# Fitting a minibinder to an arginine-rich patch

The surface this binder covers centres on an exposed helix, where arginines stand beside small hydrophobic residues, and extends to a neighbouring strand. It belongs to 2-amino-4-hydroxy-6-hydroxymethyldihydropteridine diphosphokinase, a folate-pathway enzyme, here from the Terrabacteria group. All structures and binding outcomes below are computed, not measured.

Target sequence: MTVAYLSLGANVGDRAGNLAAARRLLAVRGARPLRASSVRETEPFGVTDQPRFLNQVIEVDWTAGPRELLAAAKAVEAAVGRTPTYRWGPREIDVDILLFGDESVADPDLVIPHPGLGEREFVRELLVELRPDLVRT

Starting binder, 75 residues in three helices: DLYEFYDALLAMFAMLEELLAEYPGDEDFQELLEALDKMFEVLDKFAMNGEEIDEEEFREAFEELEEKYNKVINR

In silico complex, binder last:
Amino acid sequence: MTVAYLSLGANVGDRAGNLAAARRLLAVRGARPLRASSVRETEPFGVTDQPRFLNQVIEVDWTAGPRELLAAAKAVEAAVGRTPTYRWGPREIDVDILLFGDESVADPDLVIPHPGLGEREFVRELLVELRPDLVRT
Amino acid sequence: DLYEFYDALLAMFAMLEELLAEYPGDEDFQELLEALDKMFEVLDKFAMNGEEIDEEEFREAFEELEEKYNKVINR
């Protein structure tokens, strides 16, 4: 069993509702949320004409490997966007793996620790709400 | 206990998601999902943020959830 950290981002539609739906769908798929950061509103990275994001980092418990967690994350992204009667409008959730235990992964489609930790201060700040020990590293 | 209740709600959520995929226009399923969402909003404050549960919010959300659940199972 491995503790992992996921970043959730939503910038269209019912943003808070999309964050909540993602957490529930992740739990259904075996990534049960243990803790959650505060929700942070940010400007879109690199593009100024998109709606603002709501962001949250969650701590999850996971029993398989990081590639299986990636597959679950991708399925949740698709499900939130592909449920018109559940959510009327475009799918609007990003699910990123920030950390997976102490593992490092450097594949073309999966990089852990996530590069966004070095690139985006708010992601690091939200992660530190759950992992204050990381401030000193 | 609240964790067991939360897990039961997740099972209900997964079941409703499947039902709404098969019956996307069903108003009773949609109303039950909305009531379930309200219950999750109350519990998420406690389960992930460590806030105390507002007993009034809990009671109101639970009563609505129970009403919509009974409507579904009694049809």
């Amino acid at each position: 069993m491995t503790v992992a950290y996921l970043s959730l981002g939503a910038n269209v539609g019912d943003r808070a509702g999309n964050l909540a739906a993602a957490r529930r769908l992740l739990a259904v798929r075996g990534a049960r949320p243990l803790r959650a950061s505060s929700v942070r509103e940010t400007e879109p990275f690199g593009v100024t004409d998109q709606p603002r994001f709501l962001n949250q980092v969650i701590e999850v418990d996971w029993t398989a490997g990081p590639r299986e967690l990636l597959a679950a994350a991708k399925a949740v992204e698709a499900a939130v966007g592909r449920t018109p009667t559940y959510r009327w409008g475009p799918r609007e959730i990003d699910v990123d793996i920030l950390l997976f235990g102490d593992e490092s992964v450097a594949d073309p489609d999966l990089v852990i620790p996530h590069p966004g930790l070095g690139e985006r201060e708010f992601v690091r700040e939200l992660l530190v709400e759950l992992r204050p020990d990381l401030v000193r590293t | 206990d609240l964790y067991e209740f939360y897990d039961a709600l997740l099972a209900m959520f997964a079941m409703l998601e499947e039902l709404l995929a098969e019956y996307p226009g069903d108003e009773d399923f949609q109303e039950l999902l909305e009531a379930l969402d309200k219950m999750f909003e109350v519990l998420d404050k406690f389960a992930m943020n460590g806030e105390e549960i507002d007993e009034e919010e809990f009671r109101e959300a639970f009563e609505e959830l129970e009403e919509k659940y009974n409507k579904v199972i009694n049809r």

Initially, the binder's Leu10, Phe13 and Phe40 gather around target Arg24, while its Asp37 and Asp44 form salt bridges to that arginine. Binder Ala14 and Met48 make further packing contacts. Every swap is in the binder, and each mutant is built on and compared with the baseline, the best design so far.

## Leu10Gly/Phe40Gln/Ala47Tyr

Problem: Does this mutant enhance predicted binding?

Solution: No, it reduces it, and the model cannot place the binder reliably. Leu10 and Phe40 both rest against target Arg24 in the baseline, whereas Ala47 only grazes target Leu34. An arginine's stalk is hydrocarbon, and glycine and glutamine probably cover it poorly.

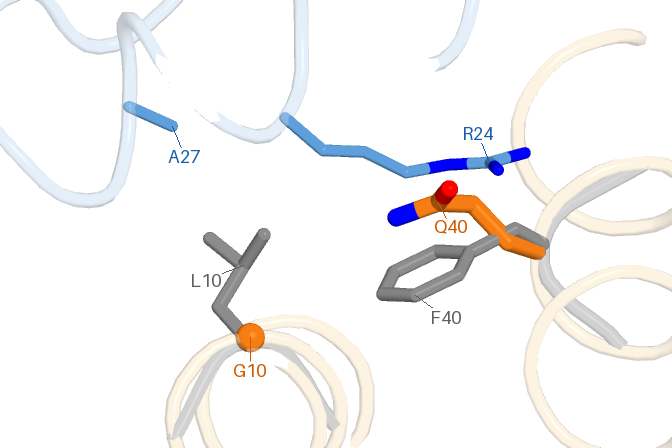
Leu10Gly/Phe40Gln overlaid on the baseline pose near target Arg24 and Ala27, with old side chains gray, new ones orange and target residues blue. Here and below, any dashes link polar atoms that lie close in one sampled model; the text goes by what most predictions agree on, which may be fewer bonds.

## Tyr3Arg

Problem: Is Tyr3Arg predicted to be the better binder?

Solution: No, it is comparable. Tyr3 has no lasting target contact to lose. The arginine brings positive charge near target Arg32, but a flexible side chain may turn away cheaply.

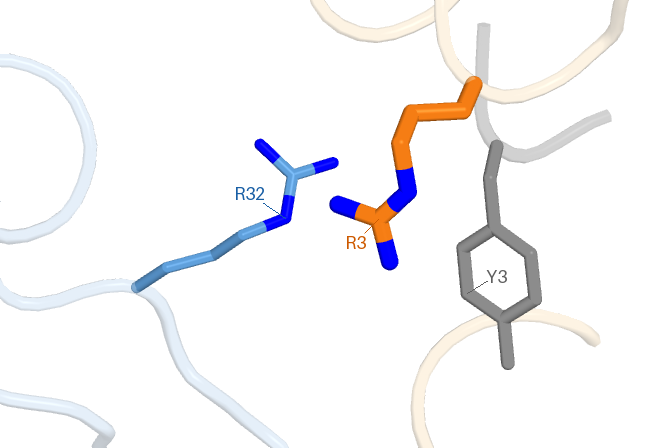
Tyr3Arg beside target Arg32.

## Leu10Phe/Glu41Tyr

Problem: Should this mutant be considered a gain of binding?

Solution: No, it is predicted to lose binding, with no dependable pose. Leu10 fits against target Arg24 and Ala27, and Glu41 just brushes Arg24. Either new ring could crowd that arginine.

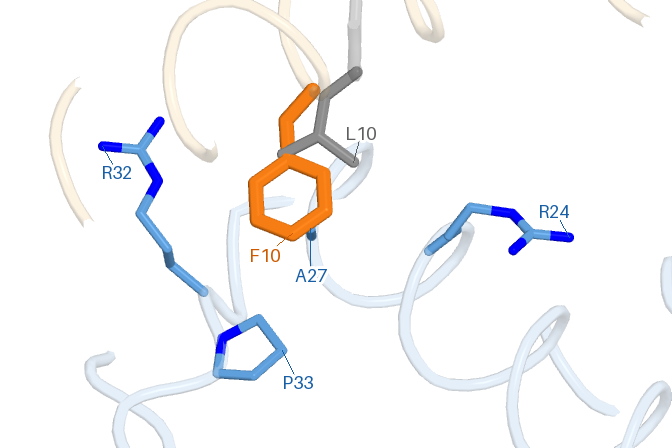
Leu10Phe with target Arg24, Ala27, Arg32 and Pro33.

## Leu10Gly/Phe13Leu/Ala47Ser

Problem: What do these swaps do to the interaction?

Solution: They are predicted to loosen it, leaving the pose uncertain. Glycine removes the side chain lying on target Arg24 and Ala27, and leucine shrinks the one covering target Arg24 and Leu25. That lost packing seems likelier to matter than the peripheral Ala47Ser.

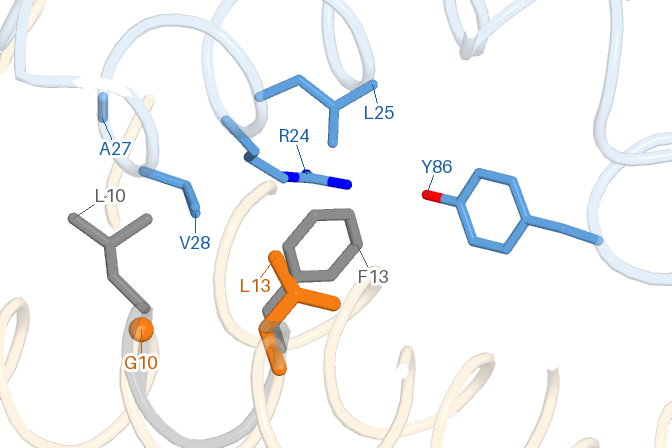
Leu10Gly/Phe13Leu overlaid on the baseline pose near target Arg24, Leu25 and Ala27.

## Glu17Asp

Problem: Does Glu17Asp tend to improve or spoil binding?

Solution: Neither, according to the model. Both acids only skim target Leu25, whose hydrocarbon side chain offers a carboxylate little.

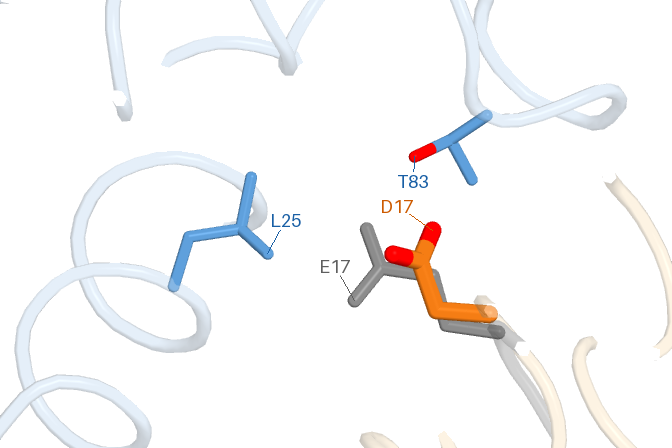
Glu17Asp near target Leu25 and Thr83.

## Pro24Tyr/Asp37His/Phe40Gln

Problem: Does this mutant enhance predicted binding?

Solution: No, it reduces it, and no reliable complex emerges. Binder Pro24 sits in a loop off the interface. The other swaps replace both an acid paired with target Arg24 and a ring covering it, plausibly weakening charge pairing and packing together.

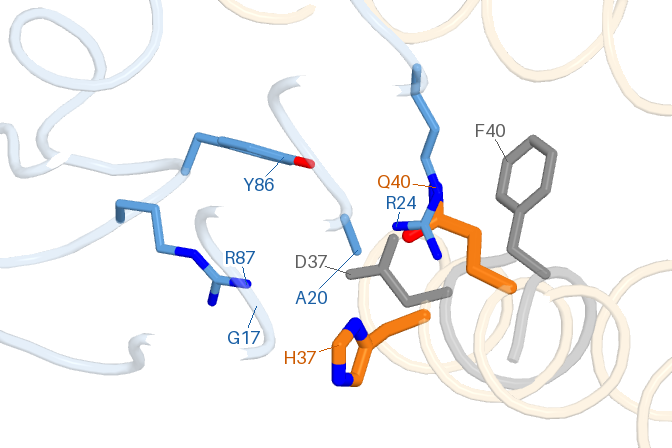
Asp37His/Phe40Gln overlaid on the baseline pose near target Ala20 and Arg24.

## Leu10Ile/Met48Arg

Problem: Is this mutant predicted to be the better binder?

Solution: No, it is worse, with an unresolved pose. Met48 lies against target Arg23 and Ala36, so an arginine there may be repelled. Isoleucine also branches closer to the backbone than Leu10, which could disturb the fit on target Arg24 and Ala27.

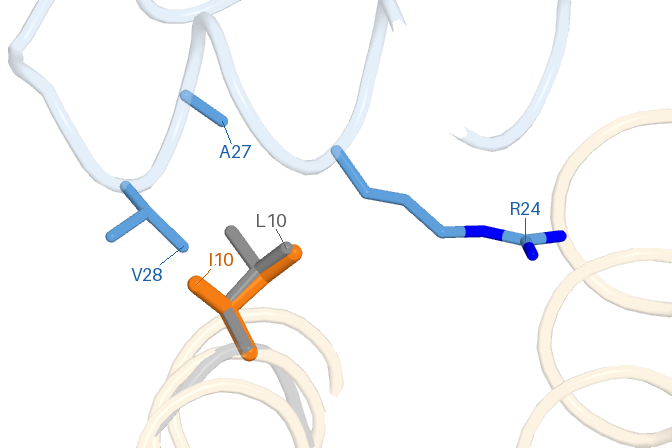
Leu10Ile overlaid on the baseline pose near target Arg24, Ala27 and Val28.

## Phe40Ala

Problem: Should Phe40Ala be considered a gain of binding?

Solution: No, it is predicted to lose binding, and this swap alone leaves the model unsure of the pose. A methyl group probably cannot replace the ring's contact with target Arg24, suggesting that position 40 needs some bulk.

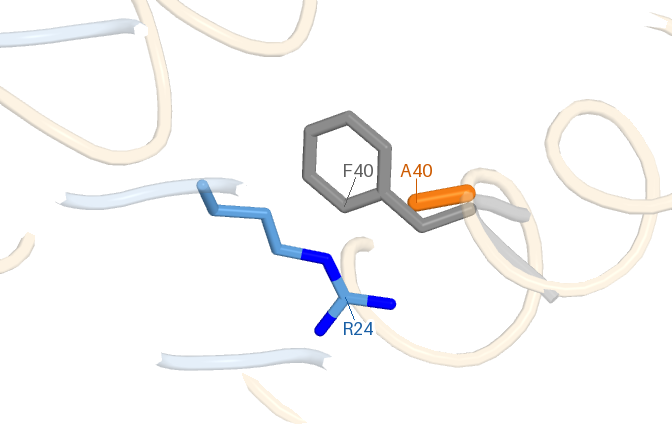
Phe40Ala overlaid on the baseline pose beside target Arg24.

## Leu10Met/Ala14Ile/Leu20Arg

Problem: What do these swaps do to the interaction?

Solution: They loosen it in the model, which finds no convincing placement. Ala14 sits against target Val28, where isoleucine may not fit. However, methionine also alters the contact with target Arg24 and Ala27, and Leu20Arg, outside the interface, could affect the fold.

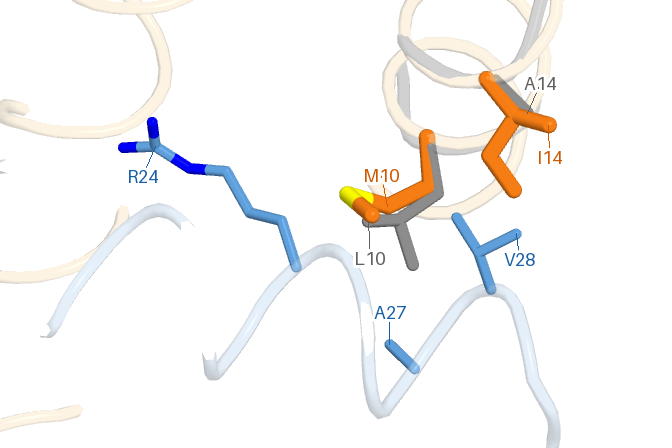
Leu10Met/Ala14Ile overlaid on the baseline pose near target Arg24, Ala27 and Val28.

## Leu10Tyr/Ala14Ile

Problem: Does this pair tend to improve or spoil binding?

Solution: It is predicted to spoil it, and the pose is doubtful. Both swaps add bulk where binder helix 1 meets target Ala27 and Val28, perhaps forcing the helices apart. Ala14Ile is again a suspect, but it has not been tested alone.

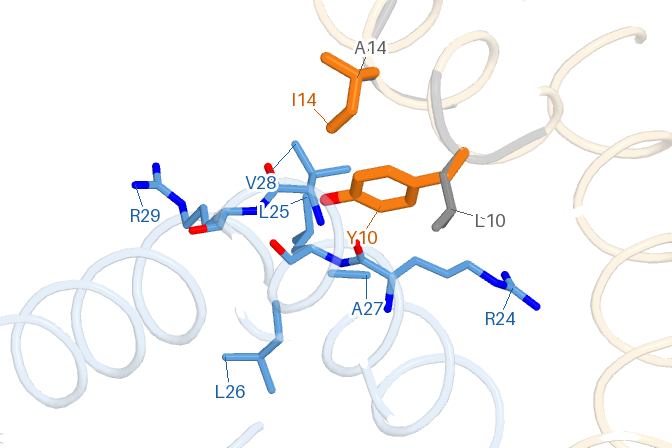
Leu10Tyr/Ala14Ile overlaid on the baseline pose along target Arg24 to Arg29.

## Phe13Tyr/Leu33Val/Asp44Ser

Problem: Does this mutant enhance predicted binding?

Solution: No, it reduces it, without a trustworthy pose. Serine cannot replace Asp44's salt bridges to target Arg23 and Arg24, and tyrosine adds a hydroxyl to the ring lying on target Leu25. Either could hurt. Binder Leu33 has no consistent target contact here.

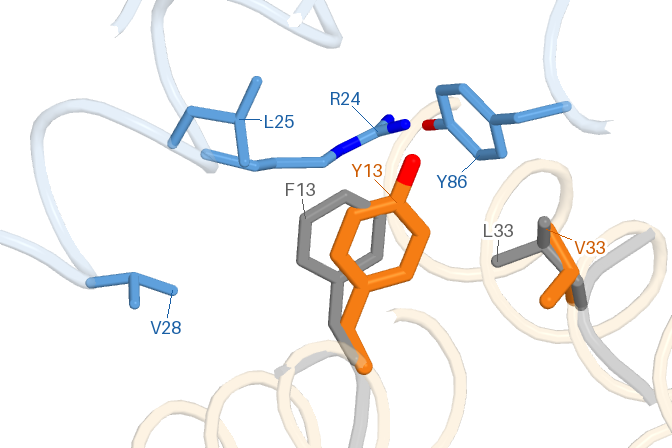
Phe13Tyr/Leu33Val overlaid on the baseline pose near target Arg24, Leu25 and Tyr86.

## Met48Leu

Problem: Is Met48Leu predicted to be the better binder?

Solution: Yes, far better, and it becomes the baseline. Methionine touches target Arg23 and Ala36, whereas leucine settles against Pro33 and Arg35 on the target strand. Binder Phe13 also picks up target Ala21, although binder Asp44 loses its bridge to target Arg24. These shifts suggest that the shorter, less flexible side chain helps reseat the binder.

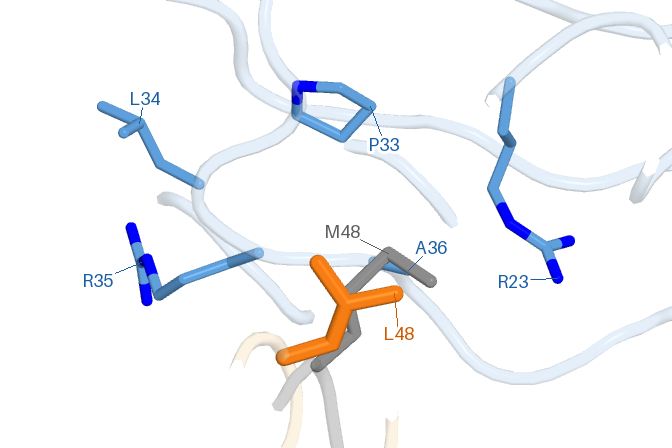
Met48Leu with target Arg23, Pro33, Arg35 and Ala36.

## Glu17Phe/Glu60Lys

Problem: Should this mutant be considered a gain of binding?

Solution: Yes, it is predicted to gain binding, and both swaps are kept. In the Met48Leu baseline, Glu17 forms a salt bridge with target Arg91. Phenylalanine trades that for packing against target Ala21, Leu25, Val80, Thr83 and Arg91, a largely nonpolar patch that suits a ring. This probably explains the gain, since position 60 stays off the interface, though the swaps are not separated.

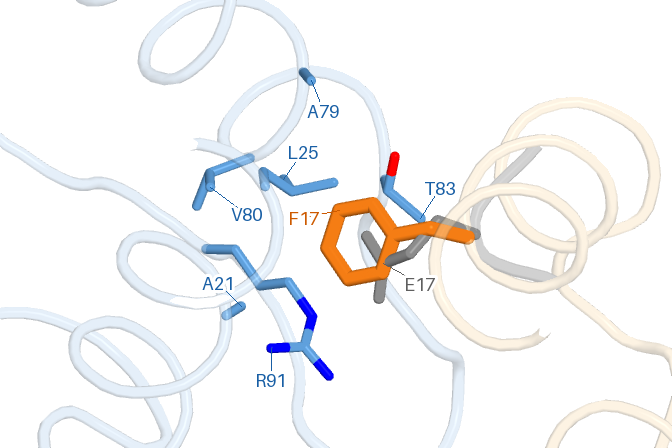
Glu17Phe among target Ala21, Leu25, Val80, Thr83 and Arg91.

## Leu10Ile/Phe13Tyr

Problem: What do these swaps do to the interaction?

Solution: They are predicted to loosen it. Ile10 adds target Val28 to its contacts and binder Asp44 regains target Arg24, but Tyr13 loses target Ala21. Binder Phe17 slips from target Ala21, Val80 and Arg91 toward Ala79. Small changes on helix 1 appear to unseat the ring farther along it.

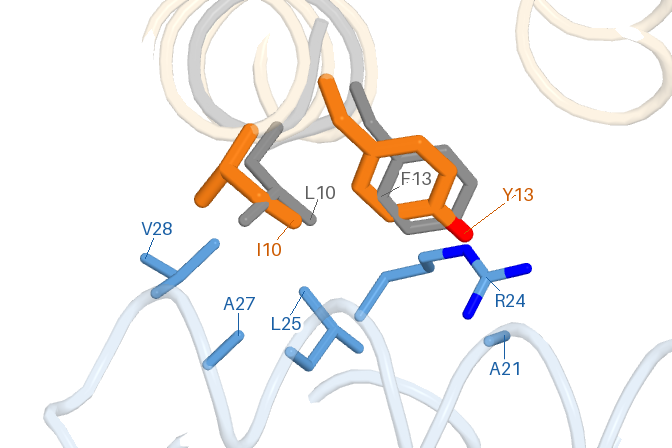
Leu10Ile/Phe13Tyr with target Ala21, Arg24, Leu25 and Val28.

## Phe40Leu/Asp44Glu/Lys68Phe

Problem: Do these swaps tend to improve or spoil binding?

Solution: They improve predicted binding, and all three enter the baseline. Leu40 still rests on target Arg24, so that contact needs no ring. Glu44, longer than aspartate, bridges to target Arg24 as well as Arg23. Position 68 makes no regular target contact.

Elsewhere, binder Tyr6 meets target Arg32 and binder Glu34 hydrogen-bonds to target Trp88, while binder Leu10 leaves target Ala27. Glutamate's reach is a plausible contributor, but no swap can claim the gain alone.

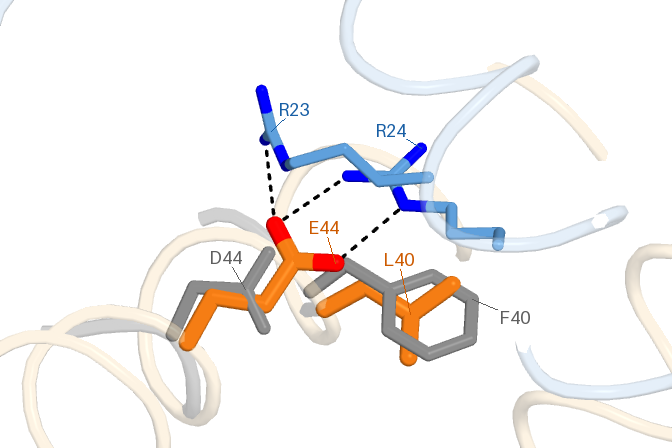
Phe40Leu/Asp44Glu beside target Arg23 and Arg24.

## Phe5Ile/Leu48Glu

Problem: Does this mutant enhance predicted binding?

Solution: No, it reduces it sharply. Glu48 gives up leucine's hold on target Pro33. Binder Tyr6 and Asp7 also lose their packing and salt bridge with target Arg32, and binder Phe13 leaves target Leu25. A carboxylate is probably a poor partner for proline's nonpolar ring, even with arginines nearby, although Phe5Ile could contribute from outside the interface.

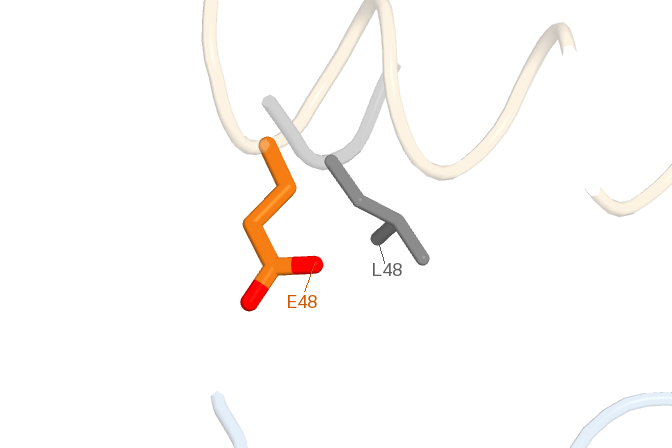
Leu48Glu, with the previous binder overlaid on the new pose and no target residue near enough to draw.

## Tyr3Arg on the current baseline

Problem: Is Tyr3Arg predicted to be the better binder in this setting?

Solution: No, it is comparable, and is not kept. Tyr3 now grazes target Arg32, and arginine again puts like charges close together. Binder Tyr6 loses target Arg32 and binder Glu34 loses its hydrogen bond to target Trp88, so neither contact seems essential.

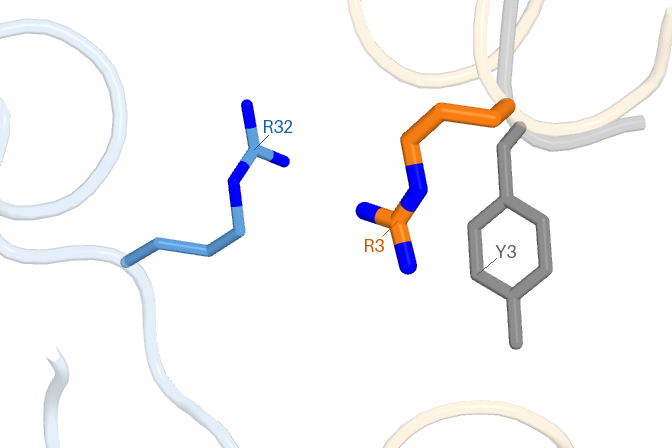
Tyr3Arg near target Arg32.

## Leu33Phe/Glu41Asp

Problem: Should this mutant be considered a gain of binding?

Solution: No, it is predicted to be neutral, and the baseline stands. Phe33 lies against target Trp88, as Leu33 now does. Asp41 turns a glancing contact with target Arg24 into a salt bridge, and binder Glu44 adds packing there, but binder Glu34's hydrogen bond to target Trp88 disappears. The changes may cancel, or Arg24 may already have enough acidic partners.

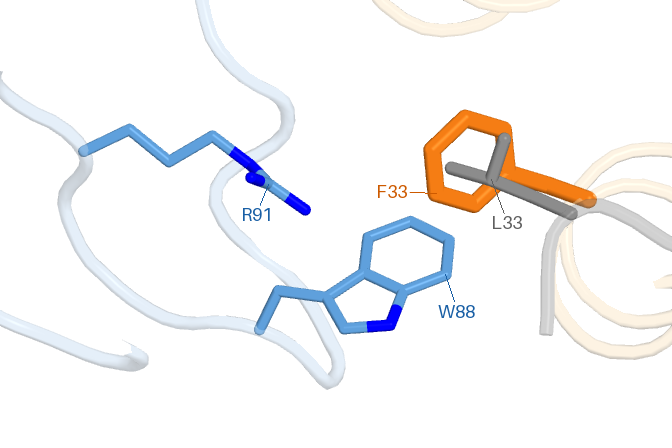
Leu33Phe near target Trp88 and Arg91.

## Gln30Asn/Glu34Ala/Ala47Leu

Problem: What do these swaps do to the interaction?

Solution: Nothing notable: the predicted interaction holds, and the baseline stays. Asn30 keeps the contact with target Tyr86, and position 47 still only grazes target Leu34. Ala34 gives up a salt bridge to target Arg87, plus hydrogen bonding and packing with target Trp88, while binder Tyr6 leaves target Arg32. The contacts do not explain why these losses cost so little.

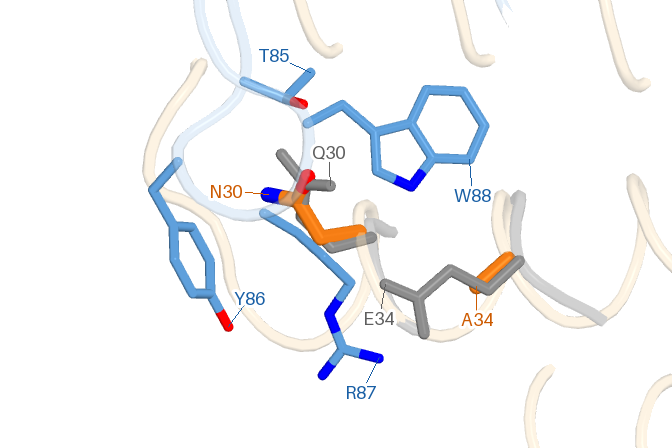
Gln30Asn/Glu34Ala beside target Tyr86, Arg87 and Trp88.

## The resulting design

The best design carries Glu17Phe/Phe40Leu/Asp44Glu/Met48Leu/Glu60Lys/Lys68Phe. It is predicted to bind far better than the start, with a confidently modelled interface.

Final sequence: DLYEFYDALLAMFAMLFELLAEYPGDEDFQELLEALDKMLEVLEKFALNGEEIDEEEFRKAFEELEEFYNKVINR

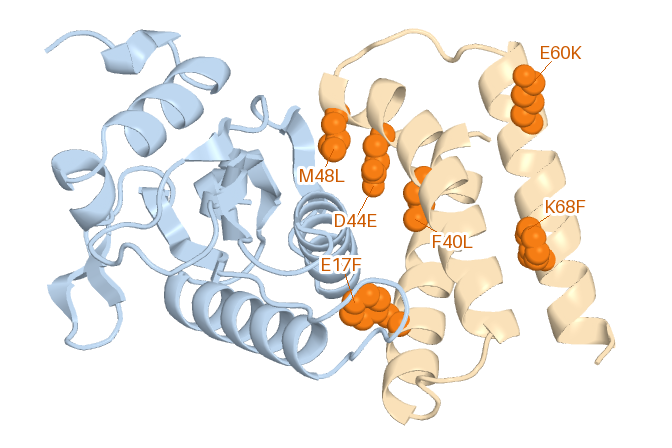
The final complex, with the target pale blue, the binder pale orange and side chains changed from the start as orange spheres.

## What this target wants

The predictions favor well-fitted hydrophobic side chains flanked by acids. On binder helix 1, that means Leu10 and Phe13 against target Arg24, a small Ala14 against target Val28, and Phe17 in the patch around target Leu25 and Val80. On helix 2, they favor Leu40 over the stalk of target Arg24, with Asp37 and Glu44 meeting its charge and Glu44 also reaching target Arg23. Leu48 against target Pro33 has the clearest support, since that swap alone gives a large predicted gain.

The edges look more forgiving: mutants at binder positions 3, 30, 33, 34, 41 and 47 can leave predicted binding about level, and adding a salt bridge does not guarantee a gain.

The predictions argue against alanine at binder position 40. With less certainty, because the swaps come in combinations, they also disfavor charge at 48, replacing Leu10 or Phe13, enlarging Ala14, and removing the acids at 37 and 44.